# Binding the helix and strand surface of RsbW

How can a small protein cover a greasy patch while also satisfying the charges and backbone groups around it? This site on the bacterial serine-protein kinase RsbW poses that problem, with a largely nonpolar helix face, several arginines and an exposed strand edge. All structures and binding effects here are computed, not measured.

Target sequence: MTVSAATADAAADRPDVEIRLPADGAFVSVLRITTAGLAARLDFTIEDIEDLRIAVGEACAMVLPEADEGADLVGRFFLRPGELTVSVAVASAQPAAPDYDSFAWQVLTTLATSADVGTSQGQFLVTMVMHSTALGDGR

Starting binder, 71 residues: NDDDDDDDISAEIEIGGEPVPANNIKEIKEALKAFLKLILKGTPNGEKKLEALMKLLDEEFEEMERMAEAN

Modelled complex:
Amino acid sequence: MTVSAATADAAADRPDVEIRLPADGAFVSVLRITTAGLAARLDFTIEDIEDLRIAVGEACAMVLPEADEGADLVGRFFLRPGELTVSVAVASAQPAAPDYDSFAWQVLTTLATSADVGTSQGQFLVTMVMHSTALGDGR
Amino acid sequence: NDDDDDDDISAEIEIGGEPVPANNIKEIKEALKAFLKLILKGTPNGEKKLEALMKLLDEEFEEMERMAEAN
């Protein structure tokens, strides 16, 4: 946690890509392919792309059970050189507390460079960041 | 009759504020193909990357379509 995070919050609320889907596990594939395409554009290695696809799937598994009736599954993607940030969210008025002991969370935090889970503006969301290992910035 | 299921599939892909609506799985797949071509155009090894991604897309969508038909 750093003080500089507040400045970034003021500047960046608009994703480079946003995808809105039915909140149903069948549509997670759309987010996985989108993630793979954007990571490929950012010149991530094949291994990083595979890890990120898995991580996105696990993030969806965390948020989908919390979706309110009629909610959409929304993926938001933020691109920077050597870095892809993916947020998956559902509308959820009263989500359960995040389960940091879940297998989904354990897989997500193992594969992504960093991850966060929480609530914002009536949404339950998981956000993950992947740094490209092609830049020698692995873990 | 068939329209009822299509009306329940509402997807939208936005790139720089340009929405691409899709009302069924086939339209979603085509929108993603167009999206992948767009984002990889002119990138290093873009054609090879696109070929690999198209294979992944086909695999993912065959599973998605199978799940939709199962019920």

The binder presents a strand and two helices. Each mutant is built on, and compared with, the baseline: the best design so far. Mutations always refer to the binder.

## The helices and the strand edge

Is it true that Asp3Glu + Met64Val + Met67Ile would leave binding unaffected? Yes, predicted binding is essentially unchanged, and the baseline stays. Position 3 makes no steady contact either way. Val64 only grazes target Ala26 and loses Phe27, while Ile67 loses Ala26. The binder also shifts, rearranging its strand contacts, which may offset the lost packing.

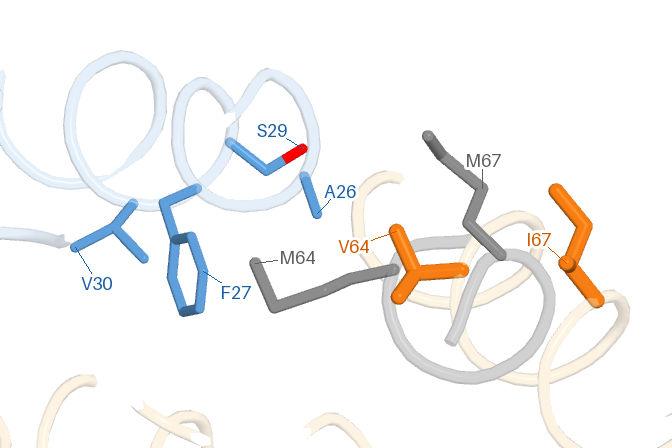
Met64Val and Met67Ile near target Ala26 and Phe27, with old side chains gray, new ones orange and target residues blue. Only one of the repeated predictions is pictured each time, with dashes for its possible hydrogen bonds; a bond that most other predictions lack is treated as absent in the text.

Does Glu12Ser + Leu32Met disrupt association with the target? No, association is predicted to improve, and this becomes the baseline. Ser12 keeps the backbone hydrogen bond to target Arg20. Met32 retains target Val30 and Ile33 and also reaches Thr34, so its longer, flexible chain may fit better.

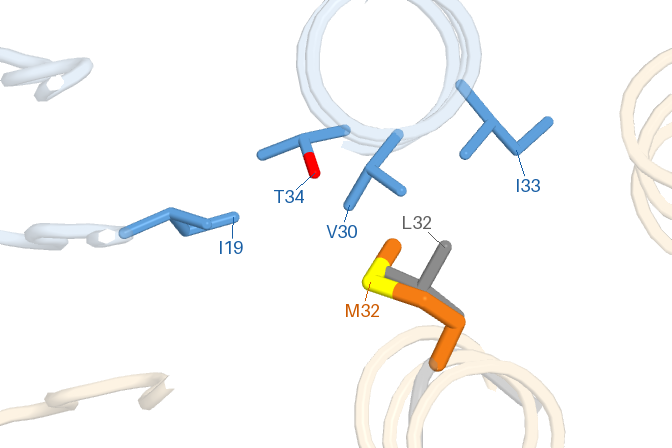
Leu32Met near target Val30, Ile33 and Thr34.

What is Met32Gln + Leu57Ile likely to do to binding? Likely diminish it, so the mutant is dropped. Ile57 meets target Ile33 as leucine did. Gln32 replaces packing against target Thr34 with a hydrogen bond, which may not repay burying an amide among nonpolar groups.

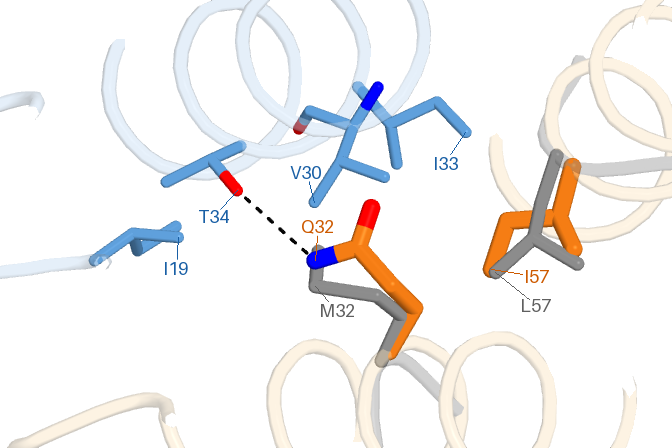
Met32Gln and Leu57Ile near target Val30, Ile33 and Thr34.

True or false: Leu53Ala + Glu60Arg changes binding very little. False; predicted binding deteriorates sharply, and neither mutation is kept. Ala53 cannot reach target Ala36 and Gly37. Glu60 formed salt bridges with target Arg32 and Arg53 and hydrogen-bonded to Ser29. Arginine forfeits these bonds and brings positive charge to a positive patch, a plausible cause of the decline.

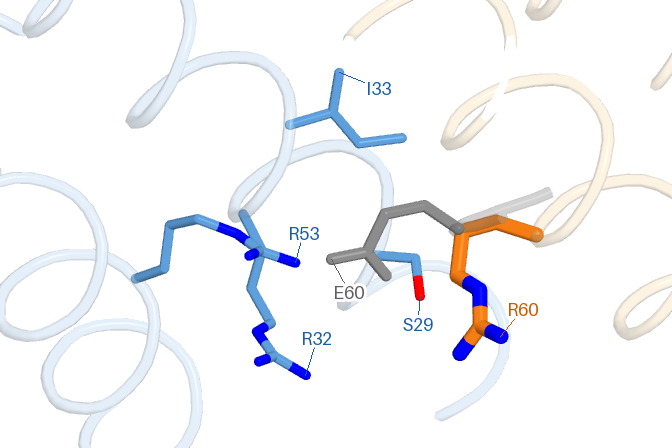
Glu60Arg near target Ser29, Arg32 and Arg53.

Suppose Ile39Ala + Met67Lys + Ala68Leu were introduced. What would happen to binding? It would likely improve, and all three carry forward. Ala39 gives up packing on target Gly37 and Leu38 but keeps its backbone hydrogen bond to Arg41. Lys67 still touches target Ala26, despite lying near the like-charged Arg32. Leu68 newly covers target Ala26 and Phe27, which may supply the gain.

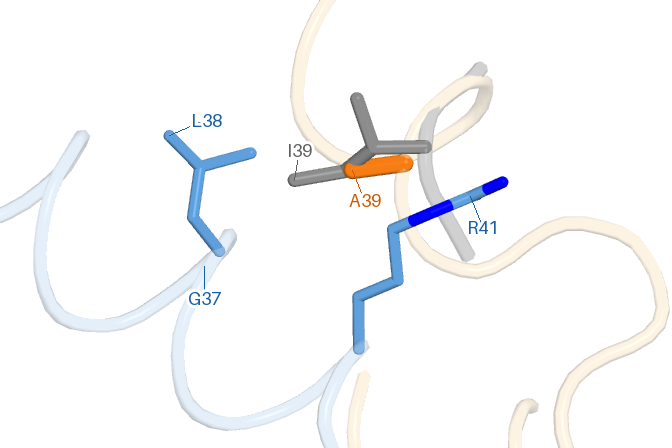
Ile39Ala near target Gly37, Leu38 and Arg41.

## Along the target's helix face

Should Phe35Tyr + Lys67Arg + Leu68Lys be considered a downgrade? Yes, a large predicted one, and it is discarded. Phe35 lay against target Val17, Thr34 and Leu38, whereas Tyr35 only brushes Gly37. Arg67 keeps target Ala26, but Lys68 loses most of leucine's contact with Ala26 and Phe27. Adding polarity at two greasy spots probably costs their packing.

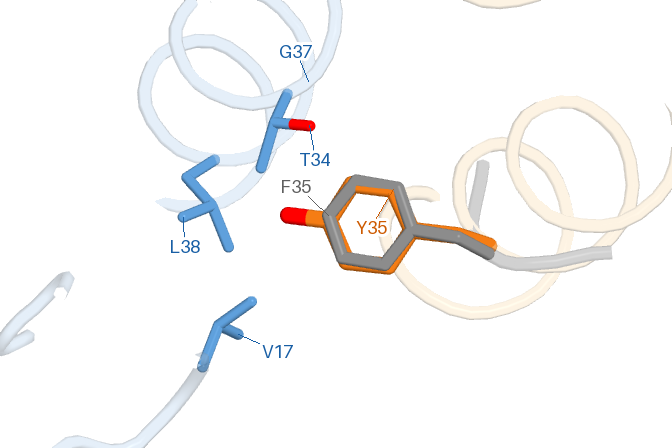
Phe35Tyr near target Val17, Thr34, Gly37 and Leu38.

Is it true that Met32Leu + Leu56Phe would leave binding unaffected? No, binding is predicted to drop, so the baseline stands. Leu32 touches target Ile33 instead of Thr34. Phe56 loses target Ile33 and hardly reaches Arg53, suggesting that a rigid ring fits poorly here. Either change could be responsible.

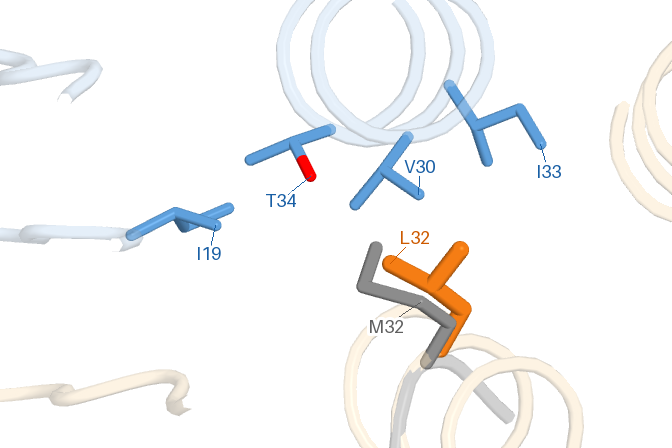
Met32Leu near target Val30, Ile33 and Thr34.

Does Phe35Tyr + Ala39Val disrupt association? Yes, modelled association weakens, and the pair is set aside. This time Tyr35 keeps phenylalanine's contacts and hydrogen-bonds to the backbone of target Thr34, while Val39 adds packing on Leu38 and Arg41. These contacts do not explain the decline, though both Tyr35 mutants fare worse.

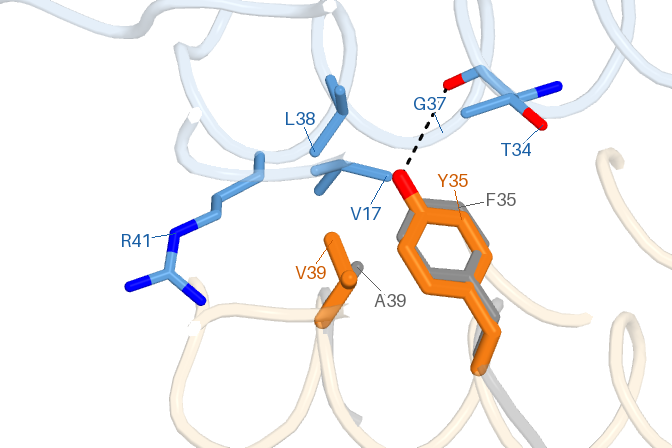
Phe35Tyr and Ala39Val near target Val17, Thr34, Leu38 and Arg41.

## The strand and the rim

What is Ser12Ala + Lys67Arg likely to do to binding? Likely nothing, and the baseline is retained. Ala12 holds target Arg20 through its backbone, needing no particular side chain, and Arg67 rests on target Ala26 as lysine did. This suggests that Lys67Arg contributed little to the earlier large drop.

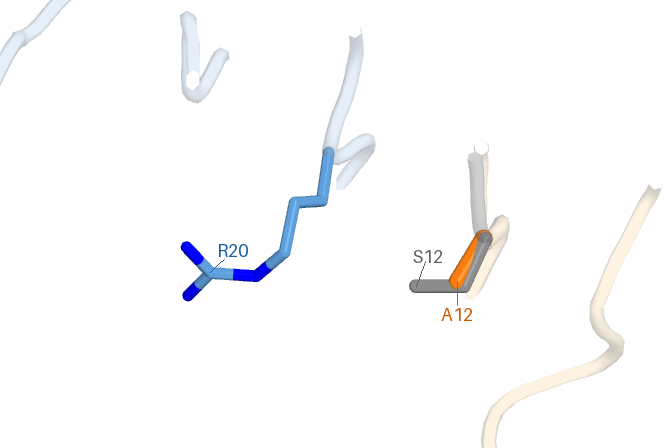
Ser12Ala beside target Arg20.

True or false: Leu53Arg + Leu56Glu changes binding very little. True, by prediction, so the baseline remains. The binder's new Arg53 keeps target Ala36 but loses Gly37, and Glu56 only skims the target's Ala36 and Arg53. Binder Met32, Glu60 and Phe61 pick up contact with target Ile33, perhaps compensating for its loss by position 56.

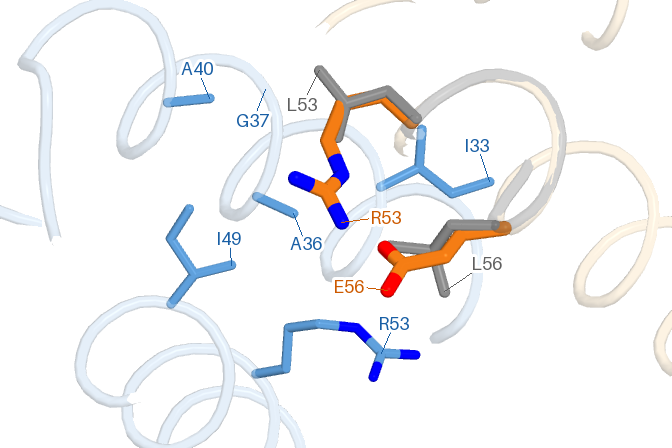
Leu53Arg and Leu56Glu near target Ile33, Ala36, Gly37 and Arg53.

Suppose Ser12Thr + Ile15Val + Leu40Met were introduced. What would happen to binding? It would likely improve, making this the baseline. The partners on the target are unchanged: Arg20 for Thr12, Val17 for Val15, and Ala40 and Arg41 for Met40. Threonine and valine generally favor strands, but the contacts leave the gain unexplained.

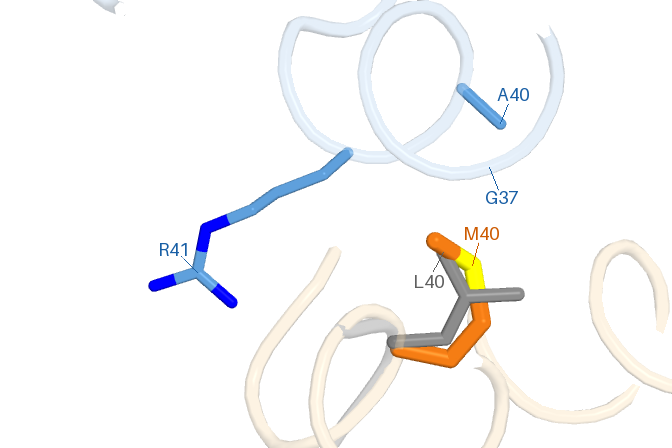
Leu40Met near target Gly37, Ala40 and Arg41.

Should Ser10Arg + Met40Ala + Glu51Lys be considered a downgrade? Yes, it is predicted to bind less well and is not kept. Position 10 remains marginal and position 51 makes no steady contact. Shortening binder Met40 removes packing on the target's Ala40 and most of that on Arg41. This seems the likeliest cause, although the added positive charge could also matter.

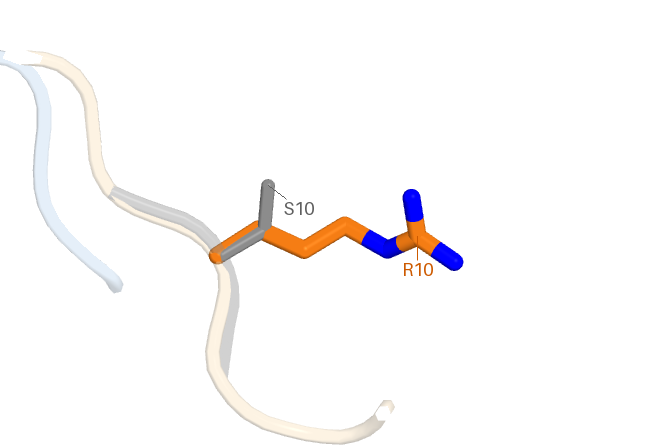
Ser10Arg, with no target residue close enough to be drawn.

## The charged patches

Is it true that Asp8Leu + Glu60Tyr would leave binding unaffected? No, computed binding drops, and the baseline holds. Leu8 loses only a faint contact with target Pro22. Tyr60 lies against target Ser29, Arg32 and Ile33 and hydrogen-bonds to Arg53, but cannot form salt bridges. Together with Glu60Arg, this points to a preference for negative charge.

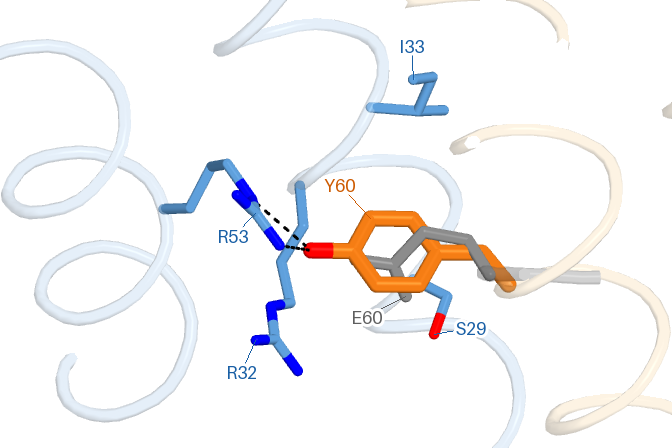
Glu60Tyr near target Ser29, Arg32, Ile33 and Arg53.

Does Lys49Met + Leu56Glu disrupt association? Yes, severely in the prediction, and both are dropped. Met49 loses lysine's salt bridge with target Asp43 and its hydrogen bond to the backbone of Ala40. Glu56 gains a salt bridge with target Arg53. Since Glu56 was tolerated earlier, albeit with a different partner mutation, suspicion falls on losing Lys49.

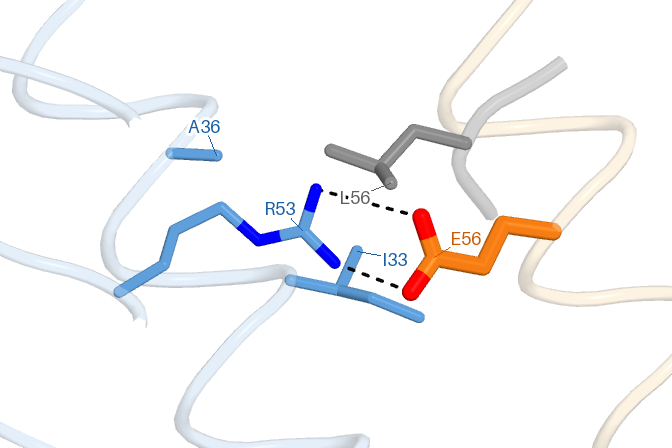
Leu56Glu near target Ile33, Ala36 and Arg53.

## Around the target's Ala26 and Phe27

What is Met64Asn + Lys67Met likely to do to binding? Likely diminish it greatly, so the baseline stays. Asn64 hydrogen-bonds to target Ser29 and the backbone of Ala26 but loses Phe27, and Met67 makes no steady contact. Nonpolar Val64 also lost Phe27 without evident harm, so the trouble may be asparagine's polarity, or the accompanying loss of some binder Glu60 contacts.

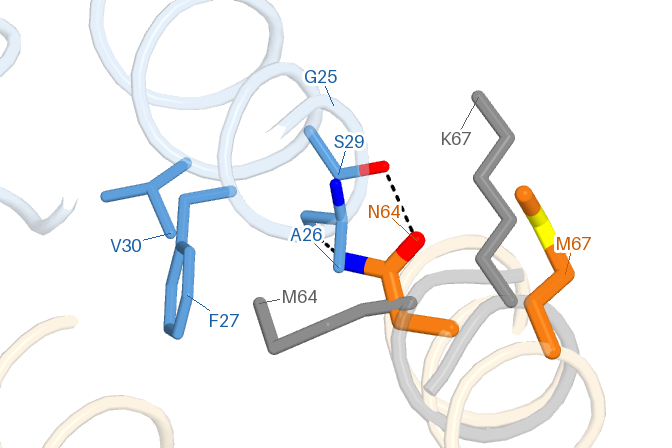
Met64Asn and Lys67Met near target Ala26, Phe27 and Ser29.

True or false: Ile28Leu + Asn71Gln changes binding very little. False; predicted binding improves, and both mutations are adopted. Leu28 keeps target Phe27 and Val30 and adds Leu21. The longer Gln71 hydrogen-bonds to target Asp24, where asparagine had no steady contact. Binder Ile25 also settles against target Phe27. Any of these could contribute.

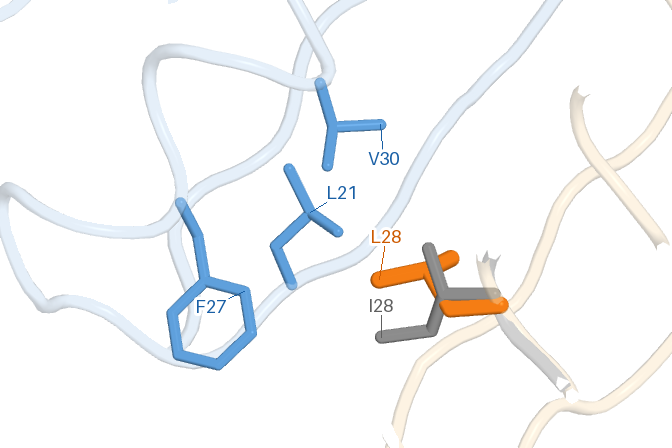
Ile28Leu near target Leu21, Phe27 and Val30.

## The whole interface

That mutant is the best design overall, predicted to bind far better than the start, with a confidently modelled interface. It carries Glu12Thr + Ile15Val + Ile28Leu + Leu32Met + Ile39Ala + Leu40Met + Met67Lys + Ala68Leu + Asn71Gln.

Final binder: NDDDDDDDISATIEVGGEPVPANNIKELKEAMKAFLKLAMKGTPNGEKKLEALMKLLDEEFEEMERKLEAQ

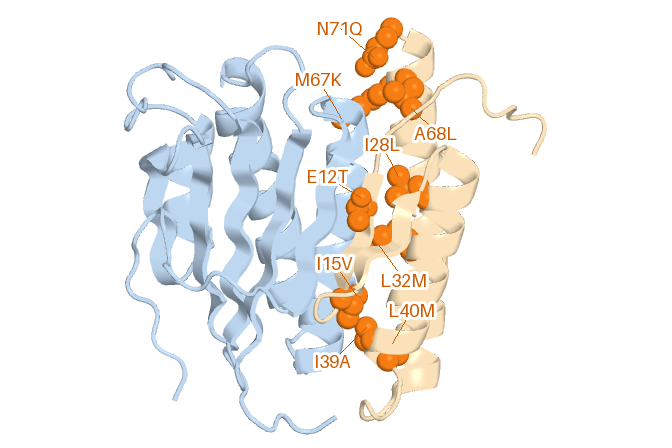
The final complex, with the target pale blue, the binder pale orange and side chains that differ from the start as orange spheres.

Because mutations came in groups, individual preferences are inferences. The predictions favor a binder strand that pairs with the target's Asp16 to Arg20 through backbone hydrogen bonds, beside a nonpolar core. Binder Leu28, Met32 and Phe35 cover target Leu21, Phe27, Val30, Thr34 and Leu38. Binder Met64 and Leu68 cover target Ala26 and Phe27, and a long nonpolar side chain at 40 meets target Ala40 and Arg41.

Around this core, the predictions favor matched charges: binder Glu60 against target Arg32 and Arg53, and binder Lys49 against target Asp43. Binder positions 12 and 67 accept several side chains, 39 can be small, and 53 and 56 tolerate an arginine and glutamate introduced together. The changes to avoid are removing the charge at 49 or 60, shortening 40, and placing polar groups at 32, 35, 64 or 68, even when they offer a new hydrogen bond.